# Fitting a helical minibinder to a bacterial DUF3764 protein

The starting design is a 63-residue minibinder that lays two helices against its target, a bacterial DUF3764 domain-containing protein. All structures and outcomes here come from computation, not experiment.

Target sequence: MTETTVLDFRLSNSFEEYRDHMNAPEQQAMFAQMGVSTFYIGVCKDDPTRATVMFQGPENVLHDVFINPETKPVVEASGHVYDGTVITRWLA

Starting binder: MKFSKEEFEKLVEEFKKFAKEYRKVKNDPKATPEEKKEAKDLLNIAQMKLVNAIYLFRKEKKQ

Predicted complex (target, then binder):
């Protein structure tokens, strides 16, 4: 069963910087190695410091990697403020 | 494969080290493109090692 993981978070950089980082081949290869892909990367129209990313992949994978505390420095290097991230999970 | 707490801590420290070095080189107006690429390559390797370890550790916890 596939799982969609939606992350809603604050940016510490510009959305363009964040988007370019997430779209870089090395970053996409890292996601693909876990069987995960991004299908939406967006910024809040009313608040440019707020972003959303939607991932699709095997059940539990993105979520369980994200919530591991050792993931925080990797996430924050992208400009994604780790603390305060809202996670929602969807099955199809 | 099983990861100890010490192995994870080492991978985190290596990632942080190379992230710091890359920020220095990226922001250094005298750094050559080759120096920037080398620093970025080292950071990418450290990131892949850490994320892969976190991914594999996730599987162990689910047993």
């Amino acid at each position: 069963m596939t799982e969609t993981t939606v992350l809603d978070f604050r940016l510490s950089n510009s959305f363009e910087e964040y988007r370019d980082h997430m779209n870089a081949p090395e970053q996409q290869a890292m996601f693909a190695q876990m069987g995960v892909s991004t299908f939406y990367i967006g910024v809040c129209k009313d608040d440019p410091t707020r972003a959303t990313v939607m991932f699709q992949g095997p059940e539990n994978v993105l979520h369980d990697v994200f919530i591991n505390p050792e993931t925080k420095p990797v996430v924050e290097a992208s400009g994604h403020v780790y603390d305060g991230t809202v996670i929602t999970r969807w099955l199809a | 494969m099983k990861f100890s707490k010490e192995e994870f801590e080492k991978l985190v420290e290596e990632f942080k080290k190379f992230a710091k070095e890359y920020r220095k080189v990226k922001n250094d107006p005298k750094a050559t493109p080759e120096e920037k690429k080398e620093a970025k390559d080292l950071l990418n390797i450290a990131q892949m090692k850490l994320v892969n370890a976190i991914y594999l550790f996730r599987k162990e916890k689910k047993q």

Binder helix 2 makes most of the contacts. Its Q47 hydrogen-bonds to target Q27, while M48, L50, V51, I54 and Y55 cover a hydrophobic patch formed by target M30, M34, V61, V65 and V74. Farther along, binder R58 and K62 meet target D64. On helix 1, F8 and V12 rest against target E70, and F15 covers target P73, V74 and A77.

Each variant is built on the current lead, the best design so far. Residues belong to the binder unless marked as the target's.

## Variant 1

Which is predicted to bind more strongly, F8L/Q47M/Y55I or the starting design?

Result: The starting design, by far. The variant has no reliable pose. Methionine cannot reproduce the Q47 hydrogen bond to target Q27, a plausible cause, though two aromatic contacts also change.

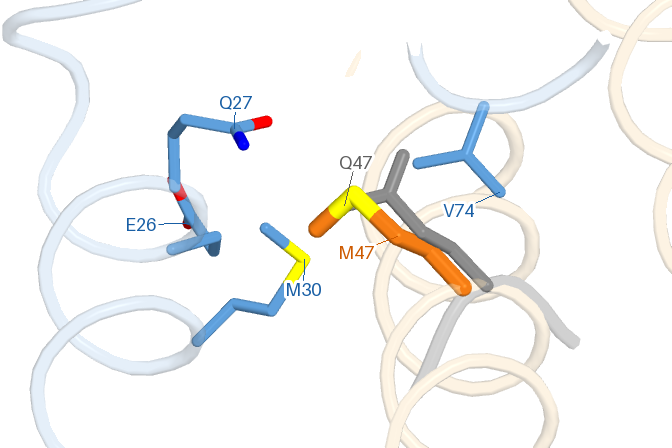
Q47M beside target Q27, M30 and V74, with the old side chain gray, the new one orange and target residues blue. The close-ups each come from a single predicted structure, whose polar contacts are dashed; the text follows the consensus of the predictions, so the two can differ.

## Variant 2

Does Y55F enhance predicted binding?

Result: Yes, and it becomes the current lead. Both rings touch target M34, V61 and V65. Only the hydroxyl goes, suggesting that this greasy patch prefers a fully nonpolar ring.

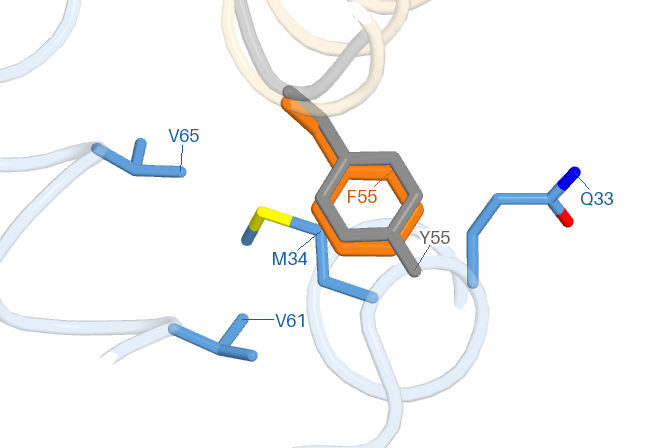
Y55F beside target M34, V61 and V65.

## Variant 3

How does modelled binding shift, if at all, with V51M?

Result: Downward. Methionine keeps target M30 and V74 but loses M34. Binder K16 also leaves target P73, and I54 leaves target T71. New contacts, including a salt bridge from K26 to target E17, apparently do not compensate.

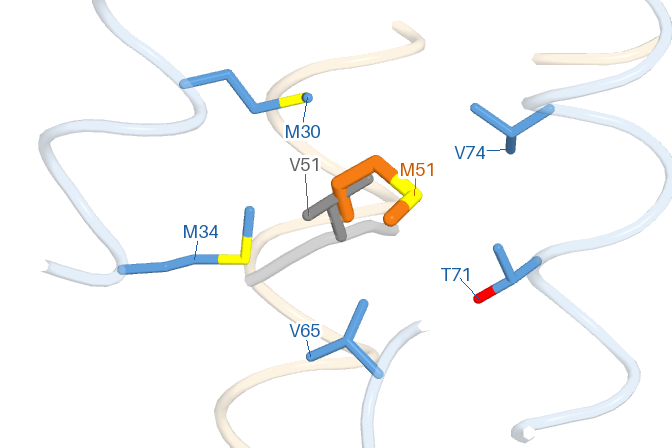
V51M among target M30, M34, T71 and V74.

## Variant 4

Is K16Q/N44S/F55Y expected to bind worse than the current lead?

Result: Yes, far worse, with no dependable placement. It restores the less favored tyrosine and alters the residues touching target P73 and E26, so the blame cannot be divided.

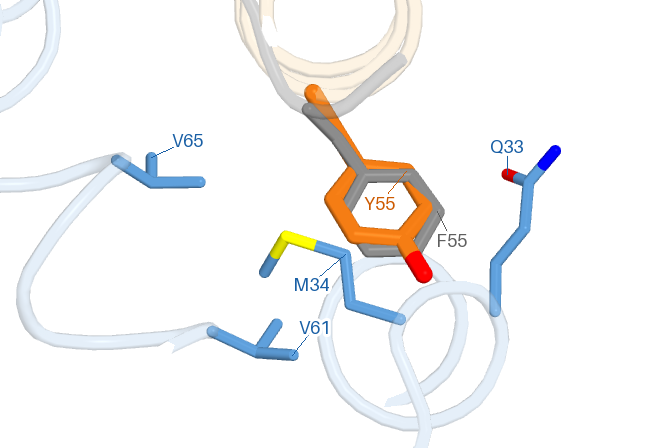
F55Y beside target M34, V61 and V65.

## Variant 5

Does A19Y/R58T count as stronger, weaker or unchanged in predicted binding?

Result: About unchanged, so the lead stays. Y19 reaches target A77, which alanine does not, and T58 keeps the contact with target D64. Added contact need not bring a net gain.

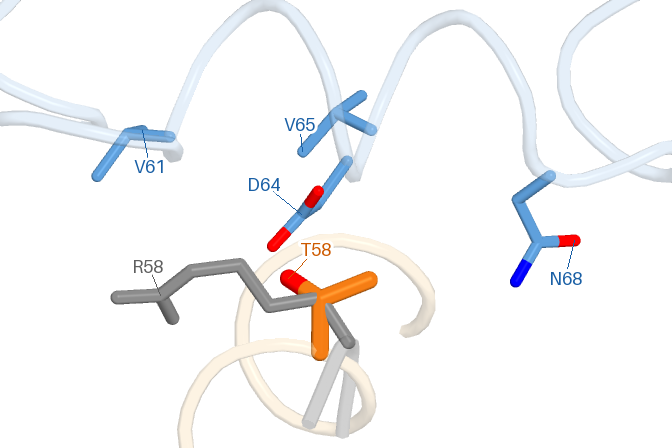
R58T near target V61, D64 and N68.

## Variant 6

Does N52S improve computed binding?

Result: No, it is on a par and is not kept. Serine turns a glancing contact with target Q33 into a hydrogen bond, which perhaps merely replaces one with water.

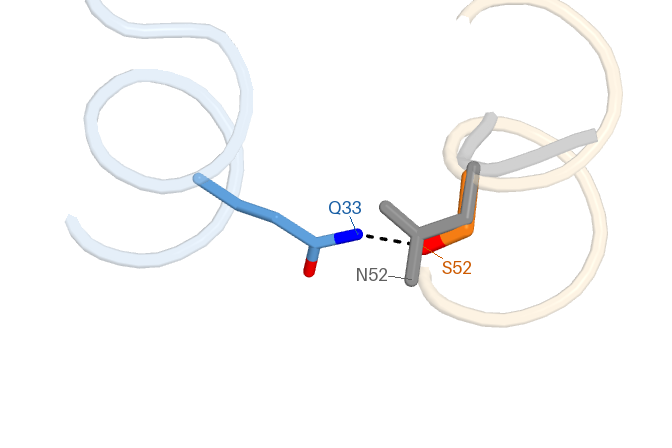
N52S beside target Q33.

## Variant 7

Which ranks higher in predicted binding, Q47V or the current lead?

Result: The lead, by a wide margin. The variant cannot be placed with confidence. Glutamine bonds to target Q27 while lying against target M30 and V74, and valine probably lacks both the reach and the polar tip required.

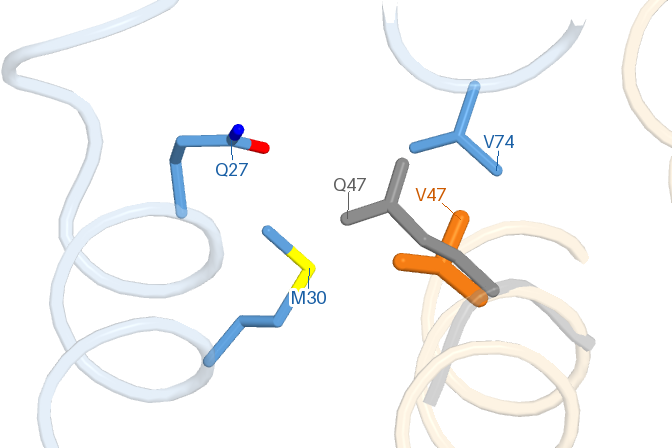
Q47V overlaid on the earlier pose, near target Q27, M30 and V74.

## Variant 8

Is modelled binding enhanced by L50M/F55Y/R58A?

Result: No, it is greatly diminished, and no clear pose emerges. The hydroxyl returns at position 55, the arginine touching target D64 goes, and a marginal leucine changes. Any of these may contribute.

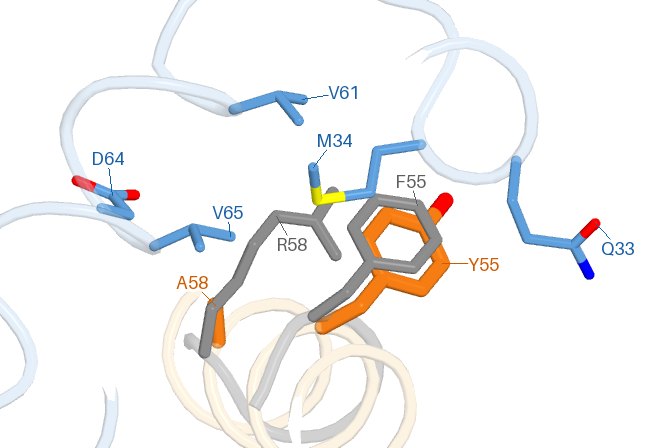
F55Y and R58A overlaid on the earlier pose, near target M34, V61, D64 and V65.

## Variant 9

Which way, if any, does I54M move predicted binding?

Result: Sharply downward, leaving no trustworthy pose. Isoleucine nestles among target V65, N68, E70 and T71. Methionine is also hydrophobic, so the compact, branched shape probably matters.

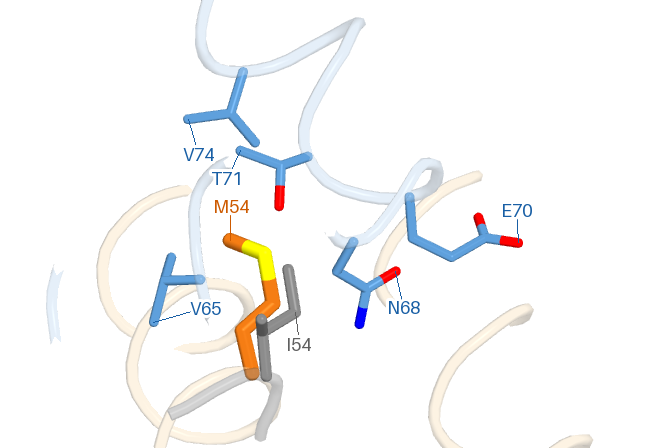
I54M among target V65, N68, E70 and T71.

## Variant 10

Is F8V/V51M predicted to bind worse than the current lead?

Result: No, better, and both mutations carry forward. V8 still touches target E70, while M51 meets target M30, T71 and V74. Since V51M alone is unfavorable, F8V makes the difference in this pairing. A smaller residue may let the helices settle around the methionine.

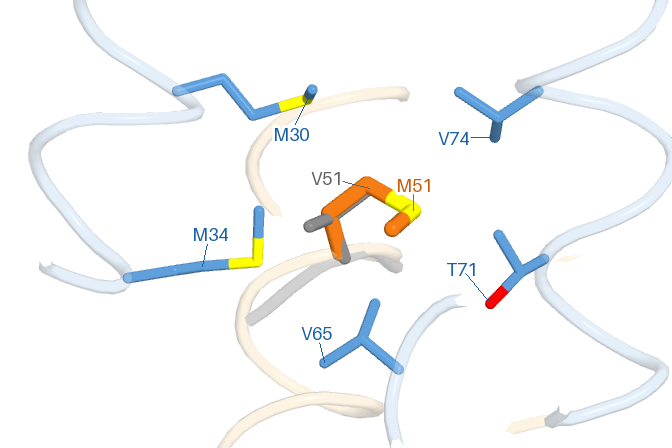
V51M among target M30, T71 and V74.

## Variant 11

Where does F15S/N44H/M51I belong: stronger, weaker or unchanged in computed binding?

Result: Much weaker, with no reliable placement. Losing the ring over target P73, V74 and A77 is a likely cost, but the residues facing target E26 and M30 change too.

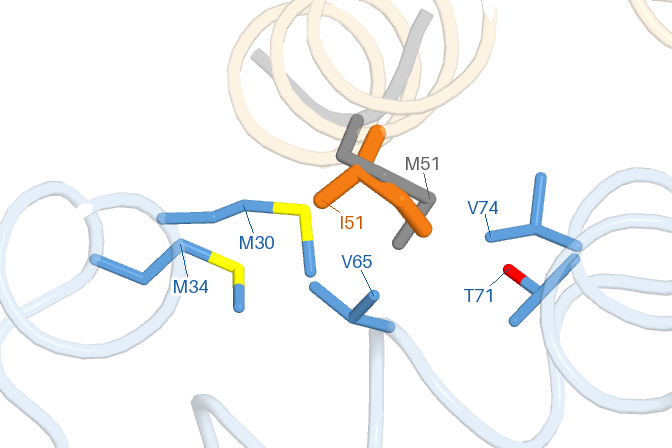
M51I among target M30, T71 and V74.

## Variant 12

Compared with the current lead, does F15W improve predicted binding?

Result: No, it declines. Tryptophan covers the same target residues, P73, V74 and A77, but K16 loses its contact with target P73. The larger ring may displace its neighbor, outweighing a new backbone hydrogen bond between M48 and target Q33.

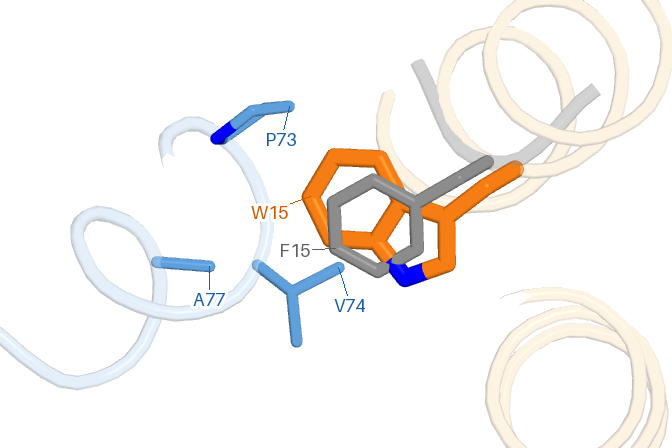
F15W against target P73, V74 and A77.

## Variant 13

Which is expected to bind more tightly, K40R/N44D/L50N or the current lead?

Result: The lead, by far. The variant finds no convincing pose. N44D may repel target E26, and L50N puts a polar group where leucine meets target V74. K40 has no steady contact to lose.

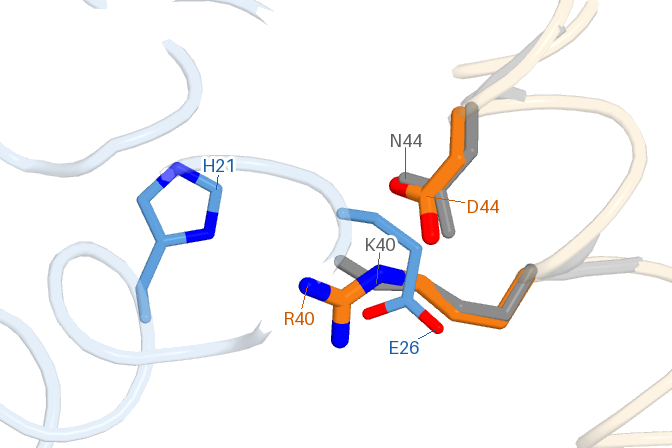
N44D and K40R overlaid on the earlier pose, near target H21 and E26.

## Variant 14

Does V12A/F57Y enhance modelled binding?

Result: No, it is essentially unaltered, and the lead stands. Alanine still touches target E70, and either ring at position 57 only grazes target N68.

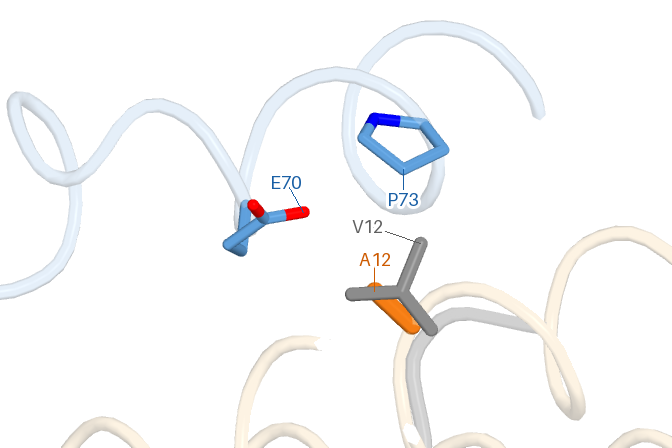
V12A near target E70 and P73.

## Variant 15

How does predicted binding respond to E9K/V12A/N52T?

Result: It shifts upward, giving a new lead. K9 gains a contact with target E70, A12 keeps its own, and T52 gives up a hydrogen bond to target Q33. Reversing a negative charge near a glutamate plausibly helps, though E9K is not tested alone.

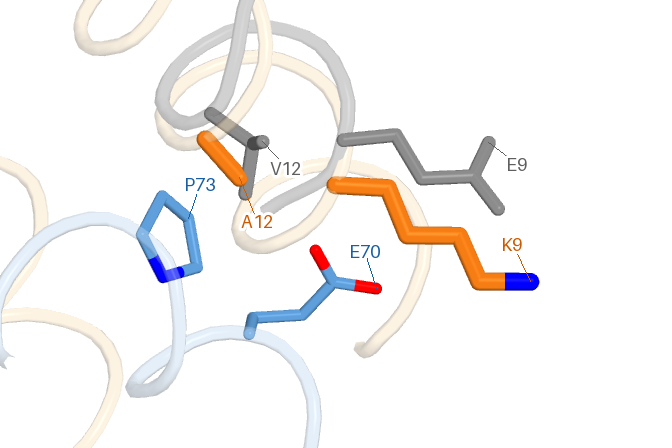
V12A and E9K near target E70 and P73.

## Variant 16

Is A19Y/R58T/K62R worse in computed binding than the current lead?

Result: No, it is better, and all three are kept. Where K62 only brushes target N60, R62 hydrogen-bonds to its backbone and forms a salt bridge with target D64. Y19 reaches target A77, while T58 keeps target D64 but loses V61. The other two mutations are neutral together on an earlier lead, which suggests that arginine drives the gain.

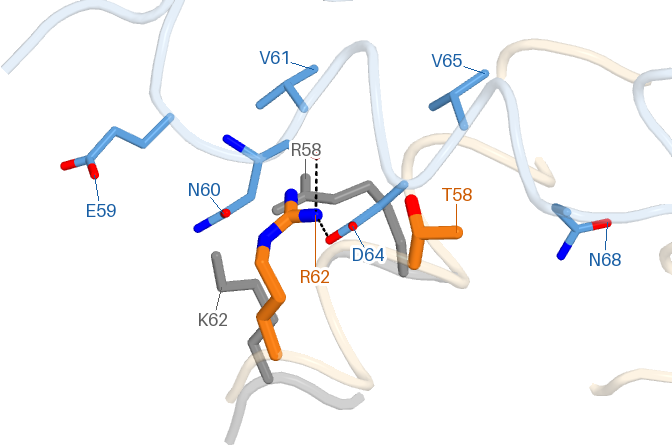
R58T and K62R near target N60, V61 and D64.

## Variant 17

Is K9L/M48E/R62S predicted to be a stronger binder, a weaker one or no different?

Result: Weaker. S62 loses the bonds to target N60 and D64, and E48 leaves target M30. L9 still touches target E70 but offers no opposite charge. Each change could carry a cost.

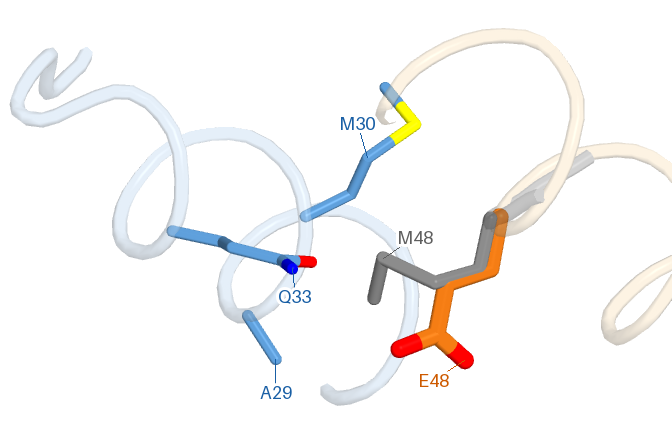
M48E near target A29, M30 and Q33.

## Variant 18

Does I54R/F55D improve on the current lead's modelled binding?

Result: No, it declines steeply, and the pose becomes uncertain. Both mutations put charge where nonpolar side chains cover target M34, V61 and V65, and burying it is probably costly.

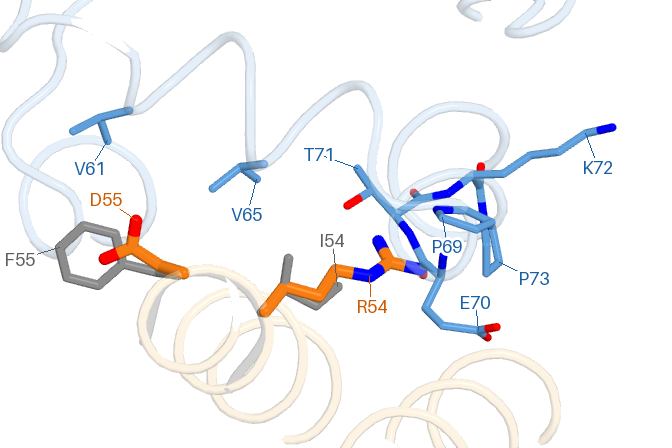
F55D and I54R overlaid on the earlier pose, near target V61, V65, E70 and T71.

## Variant 19

Which has the stronger predicted binding, F15Y/M48I/I54Y or the current lead?

Result: The lead, by a long way. The variant has no dependable pose. Tyrosine may be too bulky for the site around target V65 and T71, consistent with I54M, though the other mutations may also hurt.

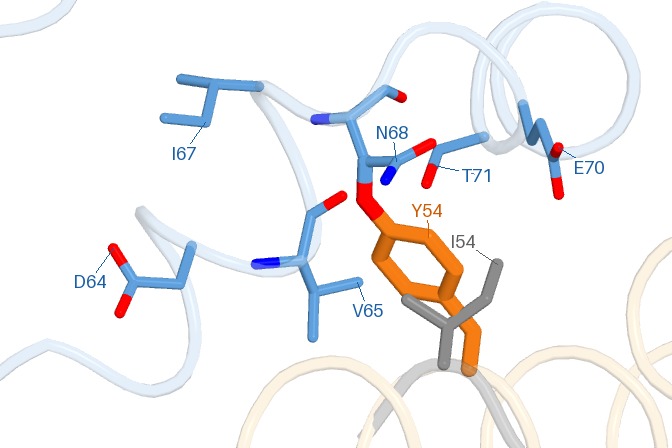
I54Y among target V65, N68, E70 and T71.

## The best design

Variant 16 is the overall best, with predicted binding far better than the start and a confidently modelled interface. It carries F8V, E9K, V12A, A19Y, V51M, N52T, Y55F, R58T and K62R.

Final binder: MKFSKEEVKKLAEEFKKFYKEYRKVKNDPKATPEEKKEAKDLLNIAQMKLMTAIFLFTKEKRQ

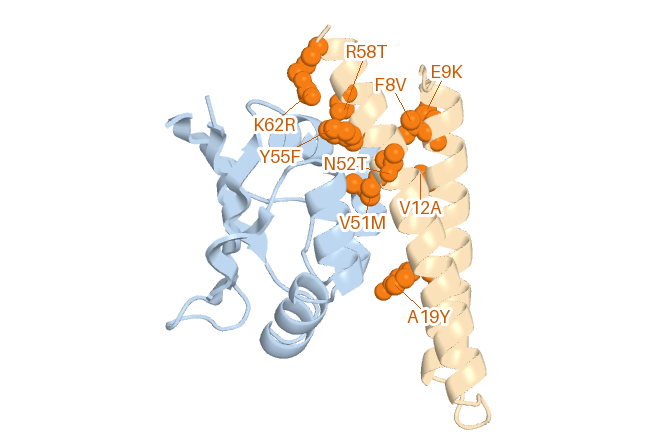
The final complex, with the target pale blue, the binder pale orange and side chains that differ from the start as orange spheres.

## What this target wants

The predictions favor a closely fitted nonpolar center with one polar anchor. Single mutations give the clearest evidence: glutamine at 47 to bond with target Q27, isoleucine at 54 against target V65 and T71, phenylalanine at 55 over target M34 and V61, and phenylalanine at 15 over target P73, V74 and A77. Methionines at 48 and 51 cover target M30, although M51 is favored only alongside the smaller V8.

At the edges, the predictions appear to favor positive residues facing the target's acids: lysine at 9 near target E70 and arginine at 62 near target D64. Positions 12, 19, 52 and 57 seem more tolerant.

The computed results argue against shortening Q47, reshaping I54, enlarging F15 or restoring the hydroxyl at 55. Combined mutations also warn against charge on the hydrophobic patch and, less certainly, an acid facing target E26.